An acidic surface with greasy spots poses a double problem: a binder must cover the nonpolar side chains without leaving nearby carboxylates short of partners. The site considered here, on an 8-oxo-dGTP diphosphatase from Eubacteriales, is such a surface, made of helices, loops and a C-terminal strand. All structures and binding effects below come from computation, and none has been measured.

Target: MSRSEKVILTVLCMVYEDDQILLQDRVKGDWQGLTFPGGHVEKKESFVKAVIREVYEETGLTIYHPRICGIKQFQTKEEERFVIVLFKANQFSGVLTSSEEGEMQWVNRKDLSQLHLAEDFMELLQIFDSEDLNEFYYKEETMDCEICIY

Starting binder: QEFTADELLELAARFGNEVNIDADYALVIGVNRSPGPDETRETQYFYNFRKNADGTFRLLYIRRVEVIRQ

Computed backbone of the complex, before any changes:
């Protein structure tokens, strides 16, 4: 009947310069390794403003001209659609700082294989690095979670 | 199921994958790729091991990814 559903809207941003990627080492609660800065989109907030705000809050950097490069999405166990809008930005200003959510660090792409990365990080990175991939989708299988990238 | 470092490297060499070894107790091995029938589909397998204190490795899980272009 209704064409609406409950949605959790979030953003992530790959902030990069040459071969350097800015990653967050999350140290709170359910630690999952290095991941991209980002967070929730607030009520009545545009996605572009949300990603700029979240990067600033977590890193101290102001990004310019962030571009959407894809979406990660899946249904939660509570029947909500979790949506992550994926941005990349290579223009920024400011002085890098860490937040209470975790330490920020520049990581050379060559060093990724030597670090504790968040689950499925390398799979997701393909979307950030591709001009023709758009979506990361979990096909919810409890034993062997399959990922589709479109 | 415990693997030695040599067994891990041999496994990676059989698939032609890069080996990603973490200095800590978590490890991600590179990707085994199988092209699809028409270049629009590729199946990737990510093998995830844990490094044990004794230098052996335990397979935690294999992540299967289907990449479908266009």
């Amino acid at each position: 009947m209704s064409r609406s559903e409950k949605v959790i809207l979030t953003v992530l941003c790959m902030v990069y310069e040459d071969d350097q990627i800015l990653l967050q080492d999350r140290v709170k609660g359910d630690w999952q390794g290095l991941t991209f800065p980002g967070g929730h989109v607030e009520k009545k907030e545009s996605f572009v403003k949300a990603v700029i705000r979240e990067v600033y809050e977590e890193t101290g950097l102001t990004i310019y001209h962030p571009r959407i490069c894809g979406i990660k999405q899946f249904q939660t166990k509570e029947e909500e659609r979790f949506v992550i809008v994926l941005f990349k930005a290579n223009q920024f200003s400011g002085v890098l700082t860490s937040s209470e959510e975790g330490e920020m660090q520049w990581v050379n792409r060559k060093d990724l294989s030597q670090l504790h990365l968040a689950e499925d990080f390398m799979e997701l990175l393909q979307i950030f690095d591709s001009e023709d991939l758009n979506e990361f989708y979990y096909k919810e299988e409890t034993m062997d979670c399959e990922i589709c990238i479109y | 199921q415990e693997f030695t470092a040599d067994e891990l490297l041999e496994l990676a060499a059989r698939f032609g994958n890069e080996v990603n070894i973490d200095a800590d107790y978590a490890l991600v091995i590179g990707v085994n790729r199988s092209p699809g029938p028409d270049e629009t589909r590729e199946t990737q397998y990510f093998y995830n091991f844990r490094k044990n204190a004794d230098g052996t490795f335990r397979l935690l899980y294999i992540r299967r990814v289907e990449v479908i272009r266009q």

The starting minibinder, 70 residues long, is our first baseline. Its third strand pairs with the target's last strand through backbone hydrogen bonds from R64, E66 and I68 to I147 and I149. Throughout, residues numbered up to 70 are the binder's, and those above 100 are the target's.

## Mutant 1

Do N20→Y and E66→M together increase predicted binding, decrease it or leave it unchanged? They decrease it sharply.

In the baseline, loop residue N20 rests against the target's S113, while E66 pairs with the target strand and sits near the like-charged E146. The mutant has no reliable docked position. Tyrosine adds bulk and methionine removes a charge, but their effects cannot be separated, and both are dropped.

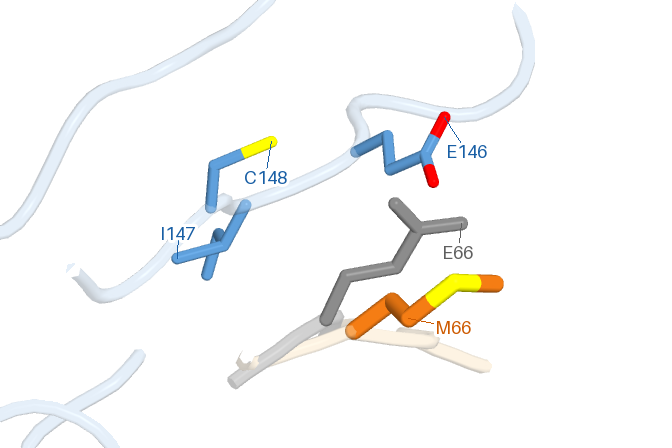
E66→M overlaid on the baseline pose near E146, I147 and C148, with the old side chain gray, the new one orange and target residues blue. Throughout, dashed lines are the polar contacts of just the one model drawn; the text goes by what most predictions agree on, which may be fewer bonds.

## Mutant 2

Is the pair R63→K and I68→V predicted to harm or help the complex? It harms it.

On the third strand, R63 forms salt bridges with the target's E119 and D120, and I68 lies against Y150. Lysine keeps the charge but lacks arginine's broad hydrogen-bonding head, and valine offers less nonpolar surface. Either could explain why the model no longer places the binder with confidence. Neither swap is kept.

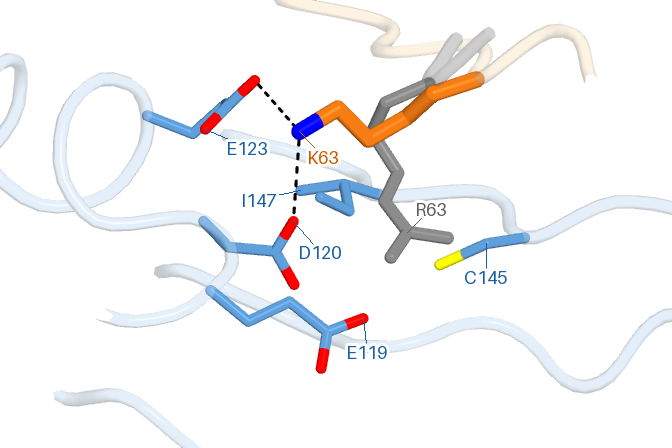
R63→K beside the target's E119, D120 and E123.

## Mutant 3

What are F46→K and R69→V likely to do to binding? They are predicted to diminish it greatly.

F46, on the second strand, leans on the target's E123. R69, at the end of the third, forms a salt bridge with D132 and touches L133. Lysine might seem a natural partner for E123, but this mutant gives up both an aromatic ring and a salt bridge, and its pose becomes uncertain. The baseline stays.

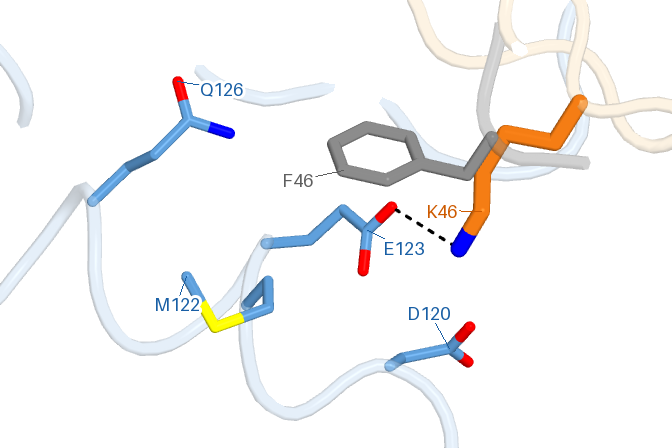
F46→K among the target's D120, M122, E123 and Q126.

## Mutant 4

Is E66→Q expected to bind better than the baseline, worse or the same? Much worse.

Glutamine should relieve repulsion from the target's E146 while leaving the backbone free to bond with I147 and I149. Yet no dependable complex emerges, and the contacts do not explain why. E66 stays, and a nearby like charge proves a poor guide to what needs changing.

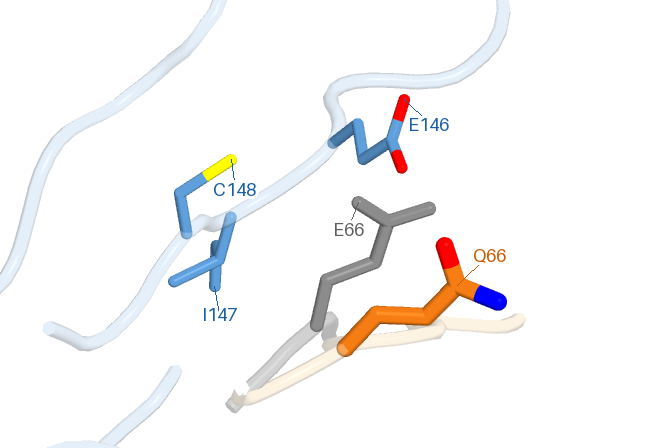
E66→Q overlaid on the baseline pose near the target's E146, I147 and C148.

## Mutant 5

How would you classify the effect of V67→M on predicted binding? It is an increase.

On the third strand, methionine touches the same target residues as valine, L133 and I149, as befits another nonpolar side chain. The contacts change elsewhere: N20 leaves S113 to hydrogen-bond with Q114, and L27 meets S113 and M122. A small shift in how the binder sits may account for the gain. This mutant becomes the baseline.

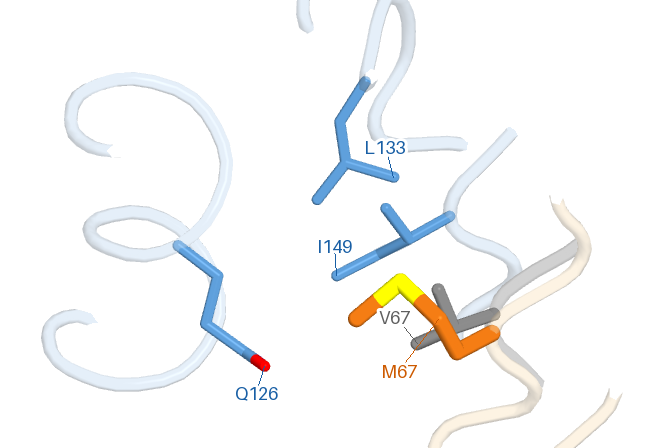
V67→M beside the target's Q126, L133 and I149.

## Mutant 6

Are N48→R and E66→Q modelled as helpful or harmful together? Very harmful.

N48, on the second strand, has no lasting target contact, whereas E66 lies in the paired strand. The mutant cannot be docked convincingly. Because E66→Q did similar damage alone, we learn little about arginine at 48. The baseline is unchanged.

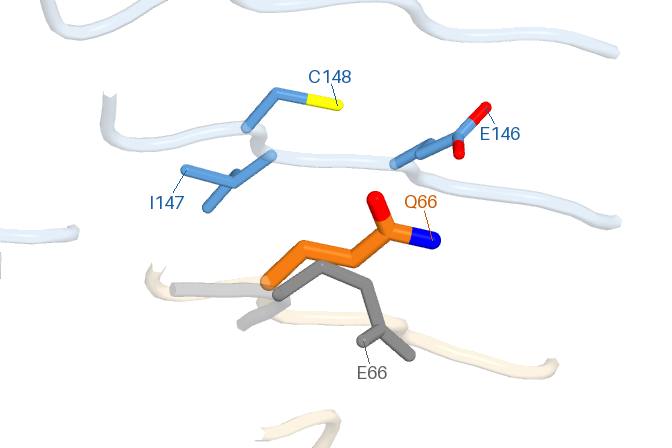
E66→Q near the target's E146, I147 and C148.

## Mutant 7

What should we expect from L9→R combined with E66→Q? A large fall in predicted binding.

L9 lies in the binder's first helix and makes no consistent contact with the target. Arginine could disturb that helix's packing, but E66→Q is already a sufficient explanation for the unresolved pose. Both swaps are discarded.

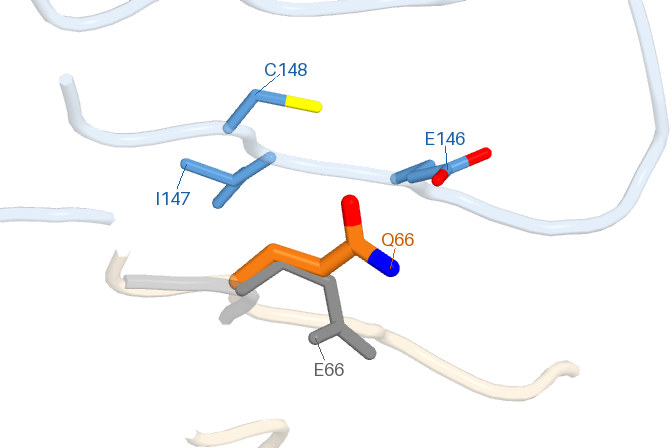
E66→Q with the target's E146, I147 and C148.

## Mutant 8

With N48→R and M67→V, is predicted binding better, worse or the same? Better.

Where N48 had no stable partner, R48 hydrogen-bonds to the target backbone at S113 and L115. Arginine's length and hydrogen-bond donors suit it to reaching exposed carbonyls. V67 retains the contacts with L133 and I149, and R63 now also rests on E123.

This mutant becomes the baseline. Since valine restores the original residue, it differs from the start only by N48→R, so its advantage over the start belongs to that swap.

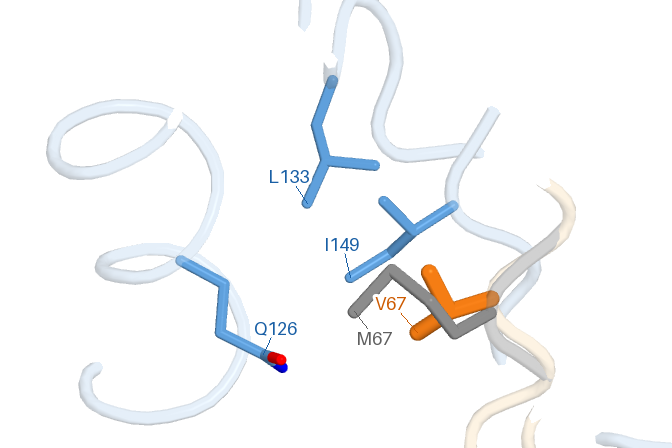
M67→V beside the target's Q126, L133 and I149.

## Mutant 9

Do R63→N and R64→E raise computed binding, lower it or leave it alone? They lower it steeply.

R63 bridges to the target's E119 and D120 and lies against E123 and I147, while R64 bonds to I147 through its backbone. The swaps remove two positive charges and add a negative one beside an acidic patch, which plausibly explains the loss of a well-defined complex. Their shares are unknown, and both arginines stay.

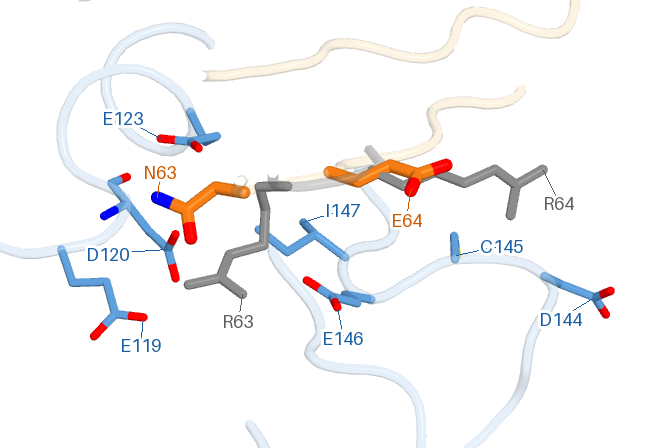
R63→N and R64→E overlaid on the baseline pose near the target's E119, D120, E123, E146 and I147.

## Mutant 10

Does F46→N help or harm the modelled complex? It harms it badly.

F46 now covers the target's M122 and E123. Asparagine trades that packing for a hydrogen bond to E123. Elsewhere, N20 and Y25 lose their contacts with Q114, and R63 loses its contact with E123. The ring seems to seat its neighbors in a way a small polar group cannot, which would also fit the result with lysine in mutant 3. F46 is retained.

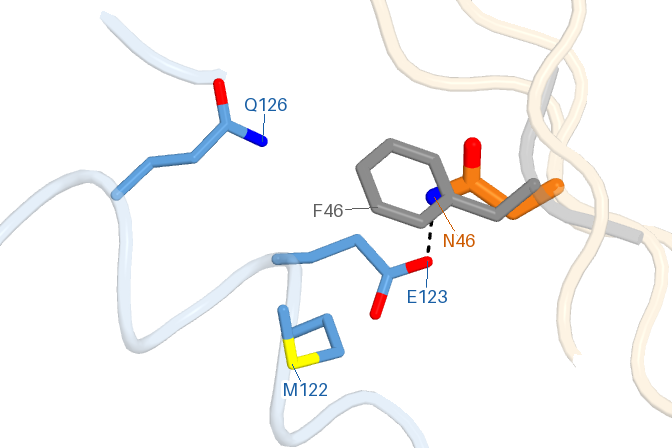
F46→N facing the target's M122, E123 and Q126.

## Mutant 11

What is V67→I likely to do to binding? The prediction is that it weakens it severely.

V67 fits against the target's L133 and I149, but with isoleucine the binder's placement becomes unreliable. Size alone is an unlikely cause, since methionine worked here on an earlier baseline. Perhaps the spot accepts a small branched side chain or a long flexible one, but not extra bulk on a stiff branch. Valine stays.

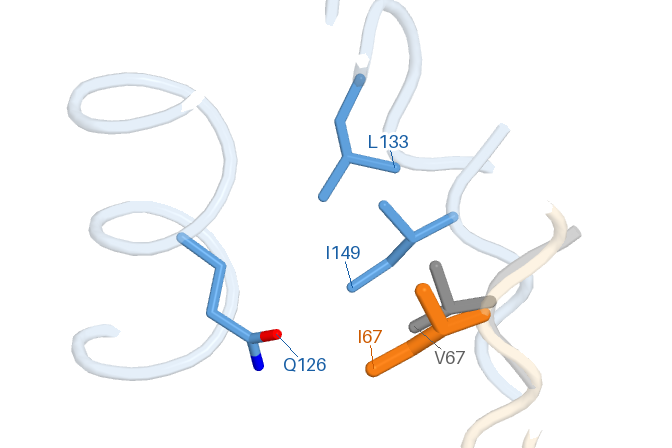
V67→I beside the target's Q126, L133 and I149.

## Mutant 12

Is A5→P predicted to be better than the baseline, worse or the same? About the same.

Neither residue holds a contact with the target. Proline often disrupts helices, but this position is near the start of the first helix, where it is usually easier to accommodate. The swap is not carried forward.

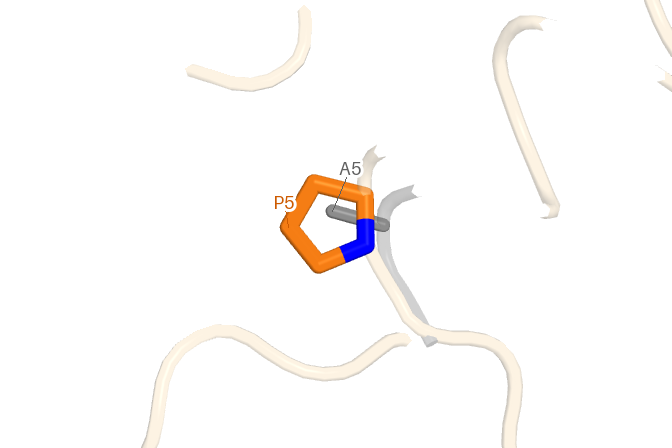
A5→P, with no target residue close enough to draw.

## Mutant 13

Does Q44→M increase, decrease or preserve predicted binding? It causes a large decrease.

Q44, on the second strand, hydrogen-bonds to the target's Q126. Methionine is similar in length but cannot replace the amide's hydrogen bonding, and the model finds no trustworthy pose. That polar pairing appears to matter, and Q44 stays.

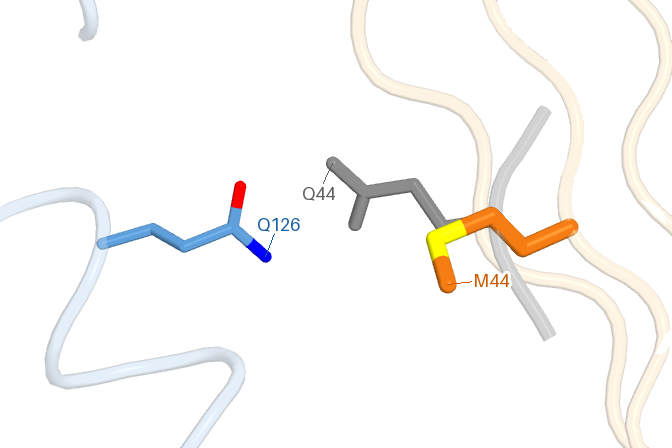
Q44→M opposite the target's Q126.

## Mutant 14

Is P35→S with E66→Q expected to be harmful or helpful? Strongly harmful.

P35, on the first strand, has no persistent target contact, and E66 still bonds through its backbone to I147 and I149. As in every mutant carrying glutamine at 66, the docking is uncertain, so serine's own effect is hidden. Neither swap is adopted.

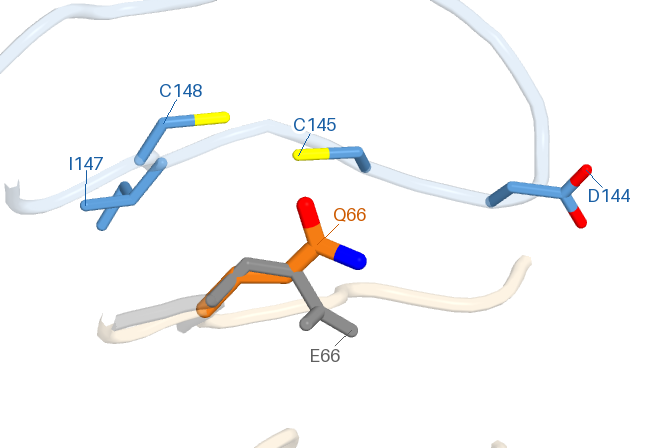
E66→Q near the target's D144, C145, I147 and C148.

## Mutant 15

What is Y45→D likely to do to modelled binding? Little or nothing.

Neighboring side chains in a strand point to opposite faces, so Y45 presumably faces away from the surface that Q44 and F46 engage. Neither tyrosine nor aspartate makes steady contact with the target, which may be why the added charge is tolerated. The baseline remains.

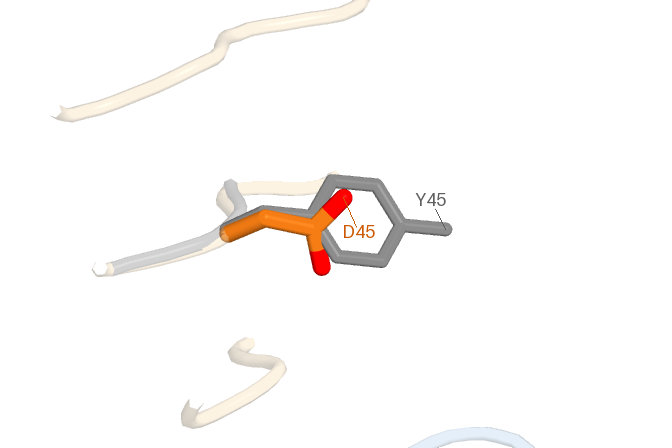
Y45→D, with no target residue near enough to show.

## Mutant 16

Would G36→S be predicted to bind better, worse or the same? Roughly the same.

This loop position has no regular target contact with either residue, and the loop apparently accepts a small side chain. Glycine is kept.

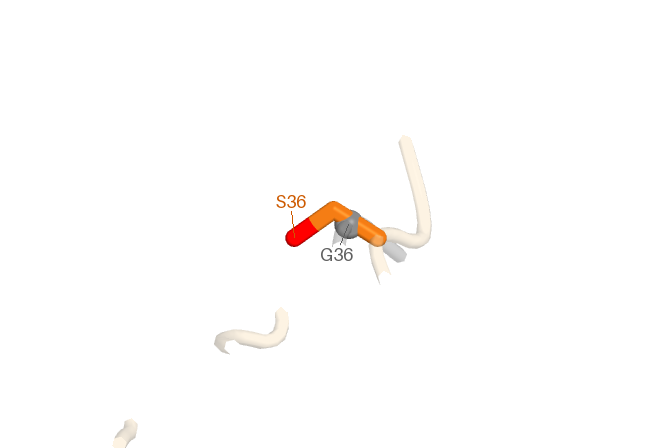
G36→S, with no target residue within drawing range.

## What the target asks for

The best design is mutant 8, whose only net change is N48→R. It is predicted to bind far better than the start, with a confidently modelled interface.

Final binder: QEFTADELLELAARFGNEVNIDADYALVIGVNRSPGPDETRETQYFYRFRKNADGTFRLLYIRRVEVIRQ

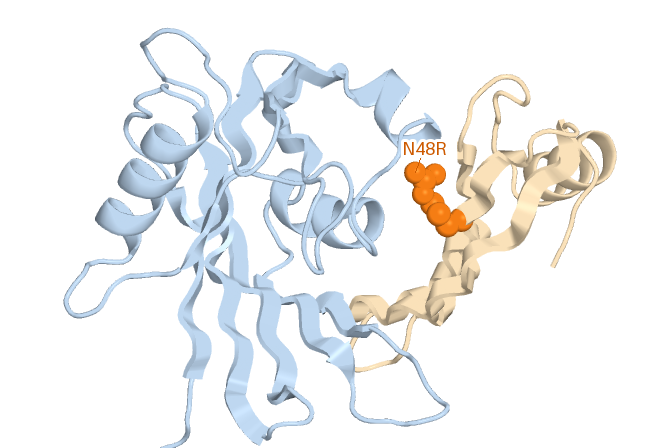
The final complex, with the target pale blue, the binder pale orange and the side chain that differs from the start as orange spheres.

The predictions favor a binder strand that pairs with the target's I147 and I149 through the backbone of positions 64, 66 and 68. Along it, V65 and V67 cover I147, I149 and L133, and I68 meets Y150. Position 67 accepts valine or, on the starting design, methionine. Arginines at 63 and 69 answer the acidic E119, D120 and D132, although they were only swapped alongside other residues.

On the second strand, the predictions favor an amide at 44 for Q126, an aromatic ring at 46 over M122 and E123, and arginine at 48 to reach the backbone of S113 and L115. Around these, N20, A23, Y25 and L27 engage the target's S113–H116 stretch, and Y61 meets E119 and D120.

The modelled results argue against isoleucine at 67, methionine at 44, a small polar residue at 46, stripping positive charge from 63 and 64, and neutralizing E66 with glutamine. The swaps tried at 5, 36 and 45, off the interface, make little predicted difference.